The target is RNA polymerase subunit sigma-24 from Actinomycetes.

Target sequence: MTPAERRFEELATTCGPRVLAYLARRTTPREDAADVYQEVLTTTWRKVHHAPEVQGEALAWMLAIARRTLANHRRSTGRRLAATDRLRHELAASLPSEGAGGDDRVDEVRSALADLGEDDREVLLLTYWEGLTSEQVAAVVGAGAAATRKRIQRARERLAGALRGHDAVPLAAAGRSSAAPRG

Starting binder: MTLEERAEELKRQIFEVEESEPFRSFARNPGEDARTEEEEEALRRYNRLLDEYEQVLEEMAREARR

Folding the sequences together gives this model.
Amino acid sequence: MTPAERRFEELATTCGPRVLAYLARRTTPREDAADVYQEVLTTTWRKVHHAPEVQGEALAWMLAIARRTLANHRRSTGRRLAATDRLRHELAASLPSEGAGGDDRVDEVRSALADLGEDDREVLLLTYWEGLTSEQVAAVVGAGAAATRKRIQRARERLAGALRGHDAVPLAAAGRSSAAPRG
Amino acid sequence: MTLEERAEELKRQIFEVEESEPFRSFARNPGEDARTEEEEEALRRYNRLLDEYEQVLEEMAREARR
């Protein structure tokens, strides 16, 4: 087995399940996720010599490929709206829900999420659902690290403002409850 | 069980499938001609769990609007 083949198999083994999960939550219909994922693996193989050696960086690199591949898939199939609604719901469910006024807090959080731009929602989902560091998020979305940190912070502040009238519950690392995703 | 509790349980099961060997095996080699029955069942279960999770989230949103 060549070094490139060995590296590709390592990426598919260590990062692949996370990338498949990312796609399954974002692909409509869900059955297309396997096809999109195969395309991600084809691109990963073609670009294997560019794969970062550090595990957390490699995951972000593959998720960037997945994000672009999914965008191309949506354009070719004309499916662009249903996945956005799912991501909005997933982000709301990933936020802390403790507190005395759960229903009121949930409504305020959902209203704040509806007001967020699509880019702000994605950076929050990558942070809180996928459990990525801000450096990893920057790599996935193709932005500068400082700009990404500021965007995450501003989006968090909008959500924290919505939560301030209820038991000042901090934004915890929700989503993946056990996995530090390797950052 | 409340809708919130149901959502948390479904989320836990979703992550459990992601960590399961059949799911990971599929991710390593997703070709249709290589799939085992265990991999196909894990993918079917995963999709059902995701669909149920979305249904619970939609119901929570509907109740919040009342």

All structures and outcomes here are computed predictions, and none has been checked by experiment.

## Mutant 1: F15L+E54R+A61M

In the starting binder, our first working design, Phe15 rests against the target's Trp129, Gly175 and Arg176. Binder Glu54 forms salt bridges with target Arg30 and Arg86, while Ala61 grazes target Arg110. With these three swaps, the complex is predicted to be far less stable.

Leu15 has no lasting contact, Arg54 and Met61 only brush the target, and the binder's Asn47, Leu50 and Asp51 all let go of Arg30. A positive charge facing two arginines is a plausible culprit, though the lost aromatic ring could matter too.

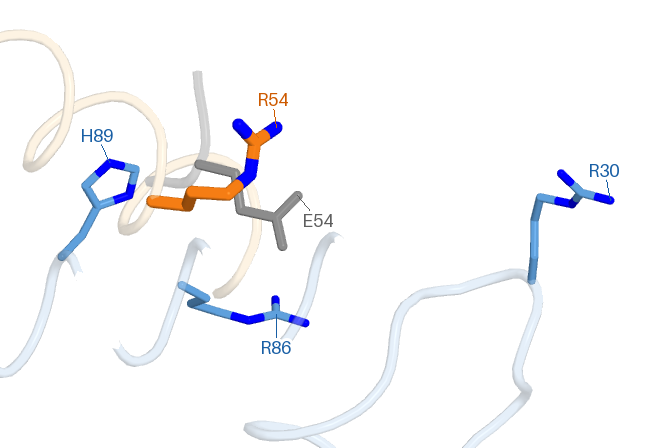
E54R near target Arg30, Arg86 and His89, with the old side chain in gray, the new one in orange and target residues in blue. Only one of the repeated predictions is pictured each time, with dashes for its possible hydrogen bonds; only those that persist from model to model count as bonds in the text.

## Mutant 2: F26I+R35Y+L50Q

Binder Phe26 touches target Leu20 and Ala34, Arg35 skims that same alanine, and Leu50 lies against target Ala24, Arg25 and Arg30. Predicted binding goes down sharply.

The binder has no reliable placement, so its new contacts are unknown. Shrinking one hydrophobic side chain and making another polar may weaken two patches at once.

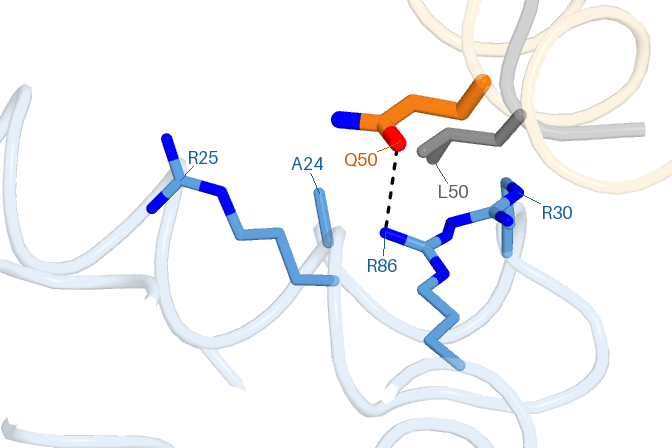
L50Q beside target Ala24, Arg25, Arg30 and Arg86.

## Mutant 3: R24N+P30K+M60A

Binder Arg24 touches target Pro17, and Met60 has no regular partner. In a binder loop, Pro30 nestles against target Tyr37, Gln38 and Leu41, with a backbone hydrogen bond to Gln38. Relative to the working design, modelled binding deteriorates badly.

The binder shifts, and Asn24 still reaches Pro17, but Lys30 holds none of the proline's contacts. The rigid ring may help shape this loop, although its effect isn't isolated here.

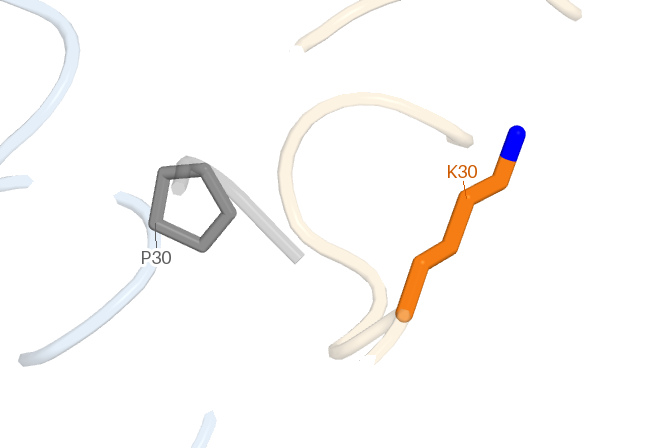
P30K, with the old binder overlaid on the new pose and no target residue close enough to draw.

## Mutant 4: Y46W

Tyr46, on the binder's third helix, sits against target Ala21 and Ala24. If it becomes tryptophan, the complex is expected to be much less stable.

Trp46 keeps only Ala24. The binder moves, giving up contacts with target Gly16 and Ala34 and the hydrogen bond to Gln38. The double ring is probably too bulky for this spot.

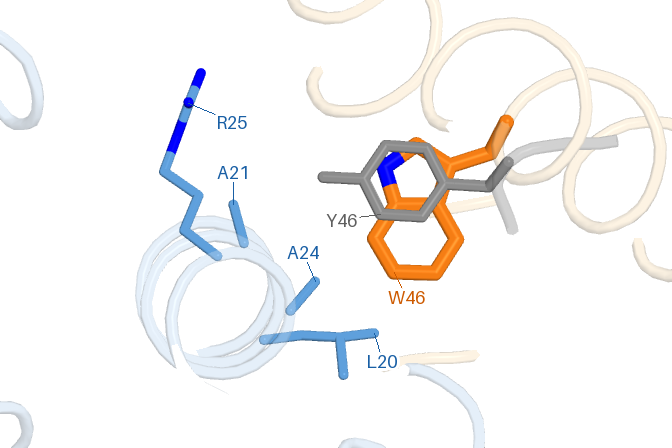
Y46W beside target Leu20, Ala21, Ala24 and Arg25.

## Mutant 5: E8D+A27Q+N47V

Binder Ala27 tucks against target Gly16, Pro17 and Tyr37, and its backbone hydrogen-bonds to that tyrosine. Binder Asn47 meets target Arg30, while Glu8 has no settled contact. Computed binding drops steeply.

No dependable bound structure emerges. Glutamine may overfill the alanine's space, but the other swaps could contribute.

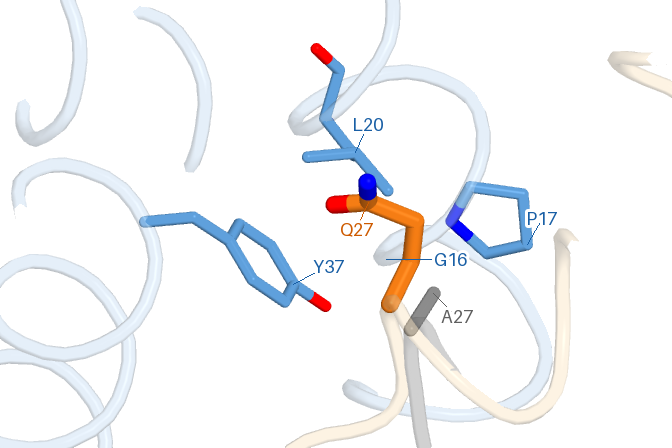
A27Q, overlaid on the earlier pose, with target Gly16, Pro17, Leu20 and Tyr37.

## Mutant 6: M60K

Met60, on the binder's third helix, makes no consistent contact with the target. Against the working design, predicted binding deteriorates greatly.

Lys60 makes none either, yet the binder shifts and its Phe15 loses target Arg176. The contacts at position 60 don't explain this result.

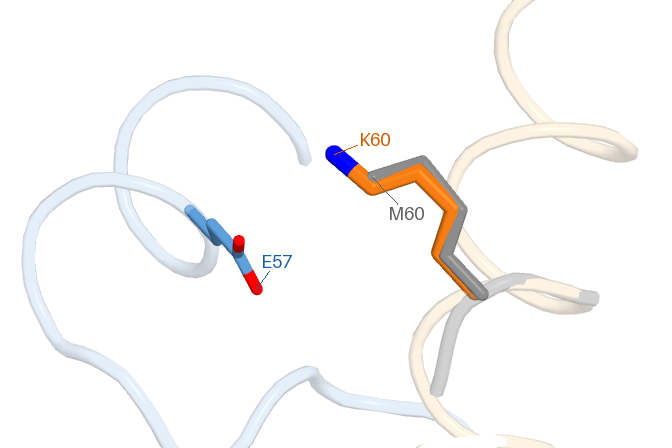
M60K near target Glu57, with the old binder overlaid on the new pose.

## Mutant 7: K11M+A27F+R28L

Binder Lys11 leans on target Trp129, Ala27 on target Gly16, Pro17 and Tyr37, and Arg28 on target Thr13. Given these swaps, the modelled complex is far less stable.

The binder's position becomes uncertain. A phenyl ring replacing a closely packed methyl group is one suspect among the three.

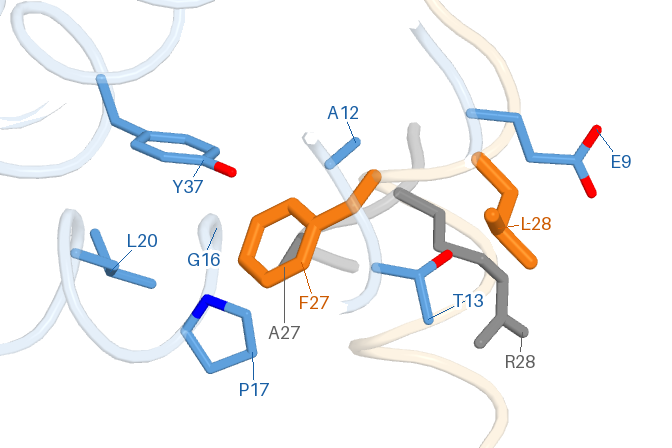
A27F+R28L with target residues including Thr13, Gly16, Pro17 and Tyr37.

## Mutant 8: A27M

This time binder Ala27 changes alone, in its niche by target Gly16, Pro17 and Tyr37. Predicted binding falls a long way.

This single swap is enough to leave the binder without a convincing placement. Glycine has no side chain, so the helices can approach closely here, probably leaving little room beyond a methyl group. That would also fit the glutamine and phenylalanine results.

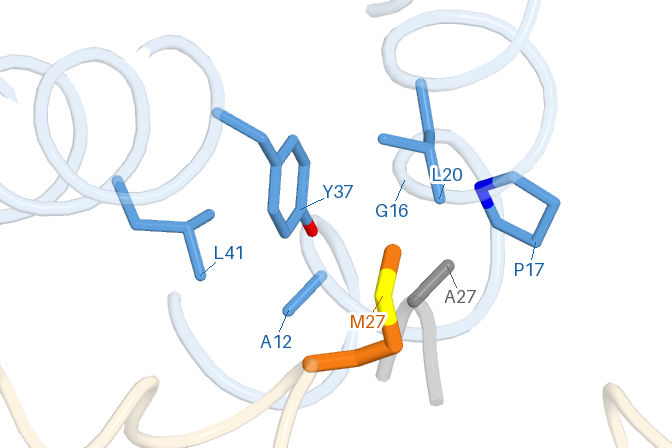
A27M with target residues including Gly16, Pro17, Leu20 and Tyr37.

## Mutant 9: E4N+F15L+L50Y

Binder Glu4 has no steady partner. Phe15 covers target Trp129, Gly175 and Arg176, and Leu50 meets target Ala24, Arg25 and Arg30. Compared with the working design, computed binding is much weaker.

In a shifted pose, Tyr50 touches both arginines and hydrogen-bonds to Arg25, but loses Ala24. Leu15 only grazes Trp129, and Asn4 stays unengaged. The new hydrogen bond apparently cannot make up for the lost packing.

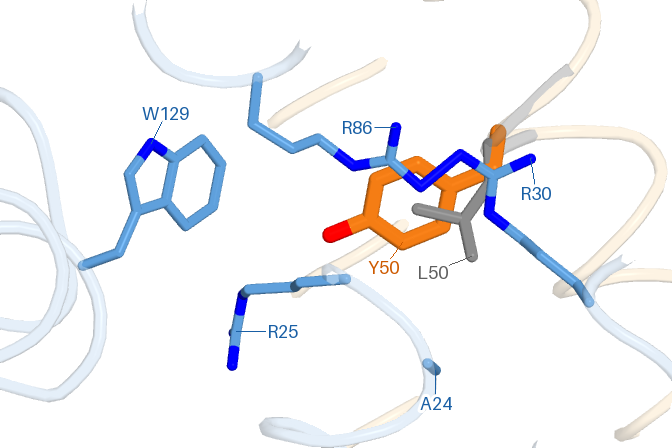
L50Y among target Ala24, Arg25, Arg30, Arg86 and Trp129.

## Mutant 10: Y46L

Binder Tyr46, which rests on target Ala21 and Ala24, becomes leucine. With this swap, the complex is predicted to be about as stable as before, and the working design keeps its tyrosine.

Leu46 just reaches Ala24, while binder Glu58 picks up target His89. Set beside Y46W, this suggests that the position tolerates a smaller hydrophobic side chain better than a larger one.

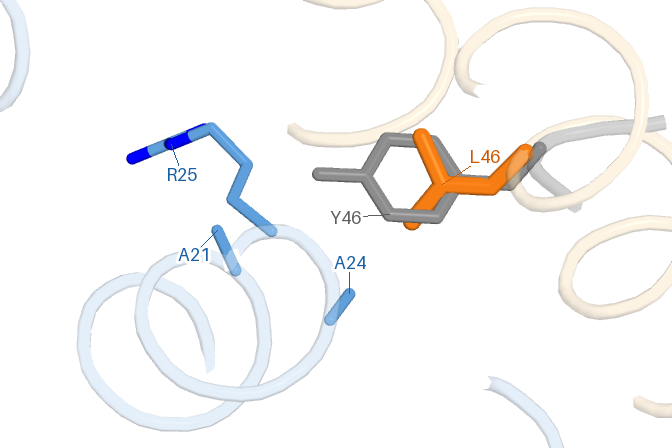
Y46L beside target Ala21, Ala24 and Arg25.

## Mutant 11: K11S+F15Y+L57V

Binder Lys11 and Phe15 share target Trp129, with Phe15 also touching Gly175 and Arg176. Binder Leu57 lies on target His89 and Ala93. Modelled binding goes down by a wide margin.

The binder repositions, and Tyr15 now touches target Ala174 and hydrogen-bonds to the backbone of Ala173. Ser11 and Val57 make only glancing contacts, and binder Glu18 loses its salt bridge to Arg176. Reduced packing around Trp129 may be part of the cost.

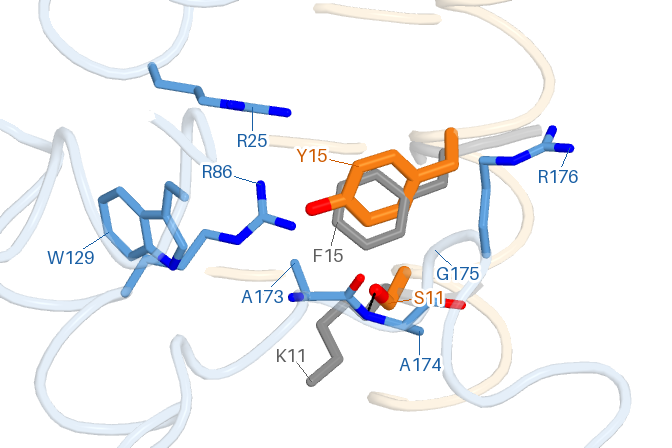
K11S+F15Y with target residues including Trp129, Ala173, Ala174 and Arg176.

## Mutant 12: E4H+K11I+D51Y

Binder Glu4 is unengaged, Lys11 touches target Trp129, and Asp51 forms a salt bridge with target Arg30. Next to the working design, predicted binding deteriorates severely.

There is no trustworthy pose to inspect. Removing an acidic partner of Arg30 may hurt, as suspected for E54R, but neither swap is tested alone.

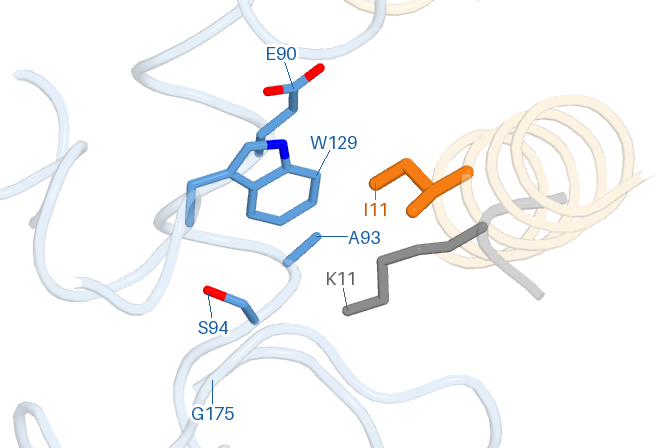
K11I near target Glu90, Ala93, Ser94, Trp129 and Gly175.

## Mutant 13: F15L+F23Y+Y46R

Three binder aromatics change: Phe15 by target Trp129, Gly175 and Arg176, Phe23 on target Pro17 and Leu20, and Tyr46 on target Ala21 and Ala24. Once all three are swapped, the complex is expected to be far less stable.

The binder cannot be placed with confidence. Arg46 would bring positive charge near target Arg25, and Leu15 offers less packing surface, so several causes are plausible.

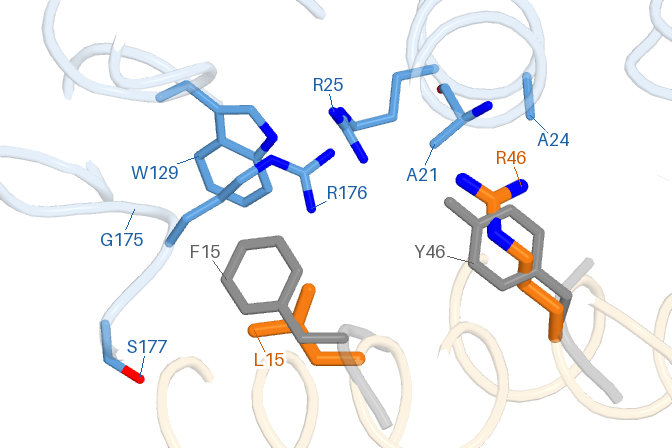
F15L+Y46R, overlaid on the earlier pose, with target residues including Ala21, Arg25, Trp129 and Arg176.

## Mutant 14: F23W

Phe23, on the binder's second helix, presses against target Pro17 and Leu20. With tryptophan there, predicted binding goes up, and this mutant becomes the working design.

The pose adjusts as Trp23 keeps both contacts, adds target Ala21 and hydrogen-bonds to the backbone of Pro17. The indole probably helps in two ways, with a broader face and an NH donor that phenylalanine lacks.

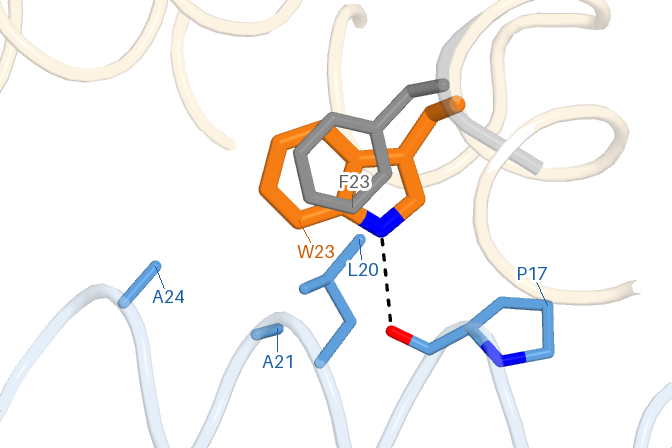
F23W beside target Pro17, Leu20, Ala21 and Ala24.

## Mutant 15: R44Q

Arg44, on the binder's third helix, has no lasting target contact. Relative to the new working design, modelled binding is essentially unchanged, and the swap is not kept.

Gln44 has no partner either, which likely explains the tolerance. Binder Phe15 gains a contact with target Gly175, to no evident benefit.

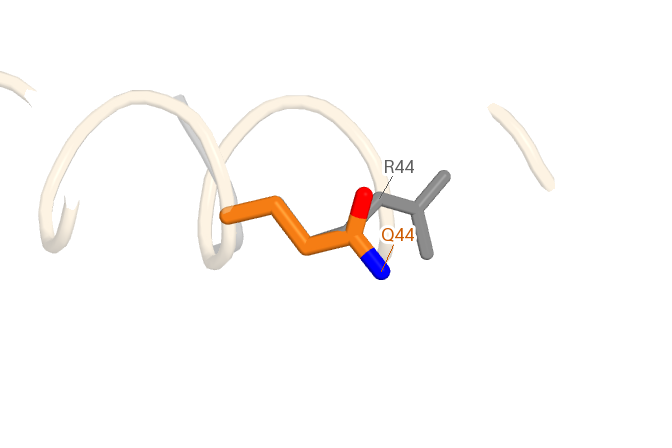
R44Q, with no target residue close enough to draw.

## Mutant 16: I14M+F26V+G31R

Binder Ile14 and Gly31 have no regular partners, while Phe26 touches target Leu20 and Ala34. With these swaps, the complex is predicted to be more stable, and all three join F23W in the working design.

Met14 now reaches target Trp129, Val26 keeps Leu20, and Arg31 brushes target Gln38. The binder shifts, bringing its Arg65 onto target Val106. It also loses its contact with target Thr13 and its hydrogen bond to Gln38, and its Glu32 lands near the like-charged target Asp35. The new packing may outweigh those costs, though no single swap can take the credit.

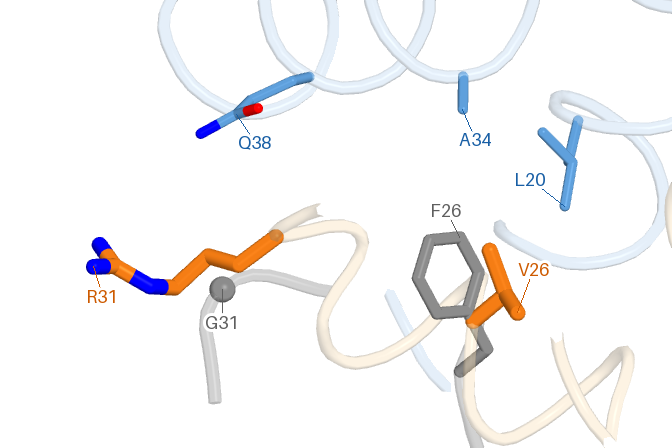
F26V+G31R beside target Leu20, Ala34 and Gln38.

## Mutant 17: E4M+M14I+F15G

Binder Met14 rests on target Trp129 and Phe15 on target Arg176, while Glu4 remains unengaged. Computed binding goes down, so the working design stands.

Ile14 scarcely reaches Trp129, and neither Met4 nor Gly15 holds a contact. The binder moves, separating its Glu18 from Arg176 and its Arg65 from target Val106. Lost packing is a likely cause, and glycine may also loosen the first helix.

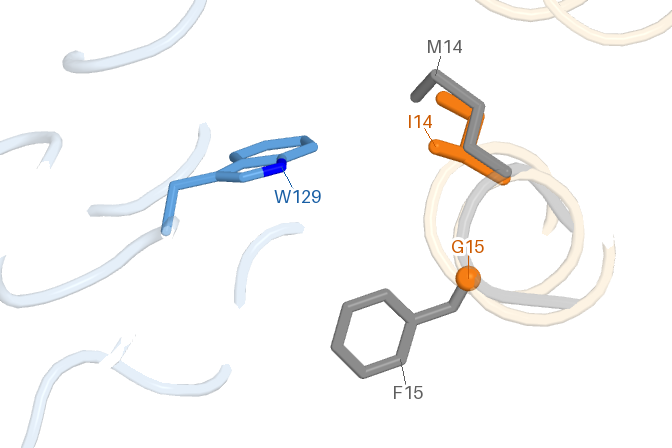
M14I+F15G near target Trp129, with the old binder overlaid on the new pose.

## Mutant 18: W23R

Binder Trp23 spans target Pro17, Leu20 and Ala21 and hydrogen-bonds to the Pro17 backbone. Against the working design, predicted binding deteriorates sharply.

Arg23 keeps only Leu20, which binder Val26 now loses. Contacts with target Thr13 and Ala21 return elsewhere, while the one with Val106 disappears. Arginine can donate hydrogen bonds, but its flexible, charged chain seems a poor substitute for a broad ring on this nonpolar patch.

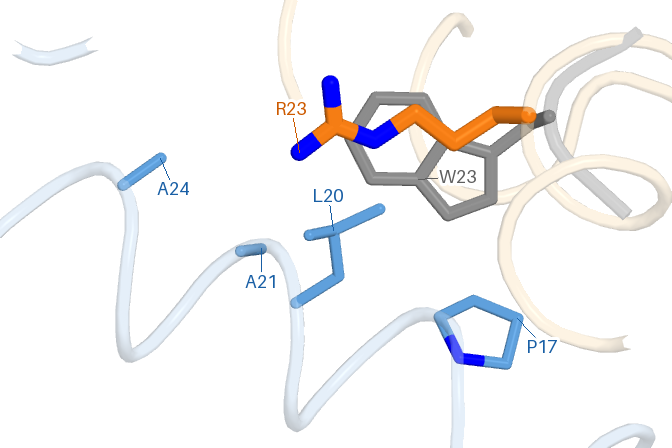
W23R beside target Pro17, Leu20, Ala21 and Ala24.

## What this target wants

The best design overall is mutant 16, carrying I14M+F23W+F26V+G31R. It is predicted to bind better than the start, with a confidently modelled interface.

Final binder: MTLEERAEELKRQMFEVEESEPWRSVARNPREDARTEEEEEALRRYNRLLDEYEQVLEEMAREARR

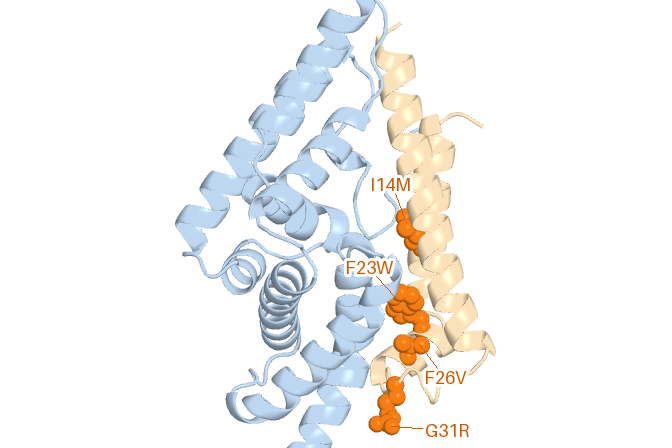
The whole final complex, with the target in pale blue, the binder in pale orange and side chains that differ from the start as orange spheres.

Against the target helix running through Gly16 to Ala21, the predictions favor tryptophan at binder position 23 and a small alanine at 27, both supported by single swaps. Nearby, position 46 accepts tyrosine or leucine. Valine serves at 26 alongside Met14 and Arg31, and binder Pro30 fits against target Tyr37, Gln38 and Leu41.

The evidence elsewhere comes from combined swaps and is less certain. Around target Trp129 and Arg176, the predictions favor long or aromatic binder side chains: Lys11, Met14 and Phe15. They also favor keeping binder Leu50 against target Arg25 and Arg30, with acidic Asp51 and Glu54 facing Arg30. Binder Glu18, never swapped, pairs with target Arg25 and Arg176.

The predictions argue against bulk at 27, tryptophan at 46, arginine at 23 and, more tentatively, shrinking Phe15 or removing the acids at 51 and 54. They also disfavor lysine at 60, a reminder that a residue with no steady contact is not always free to change.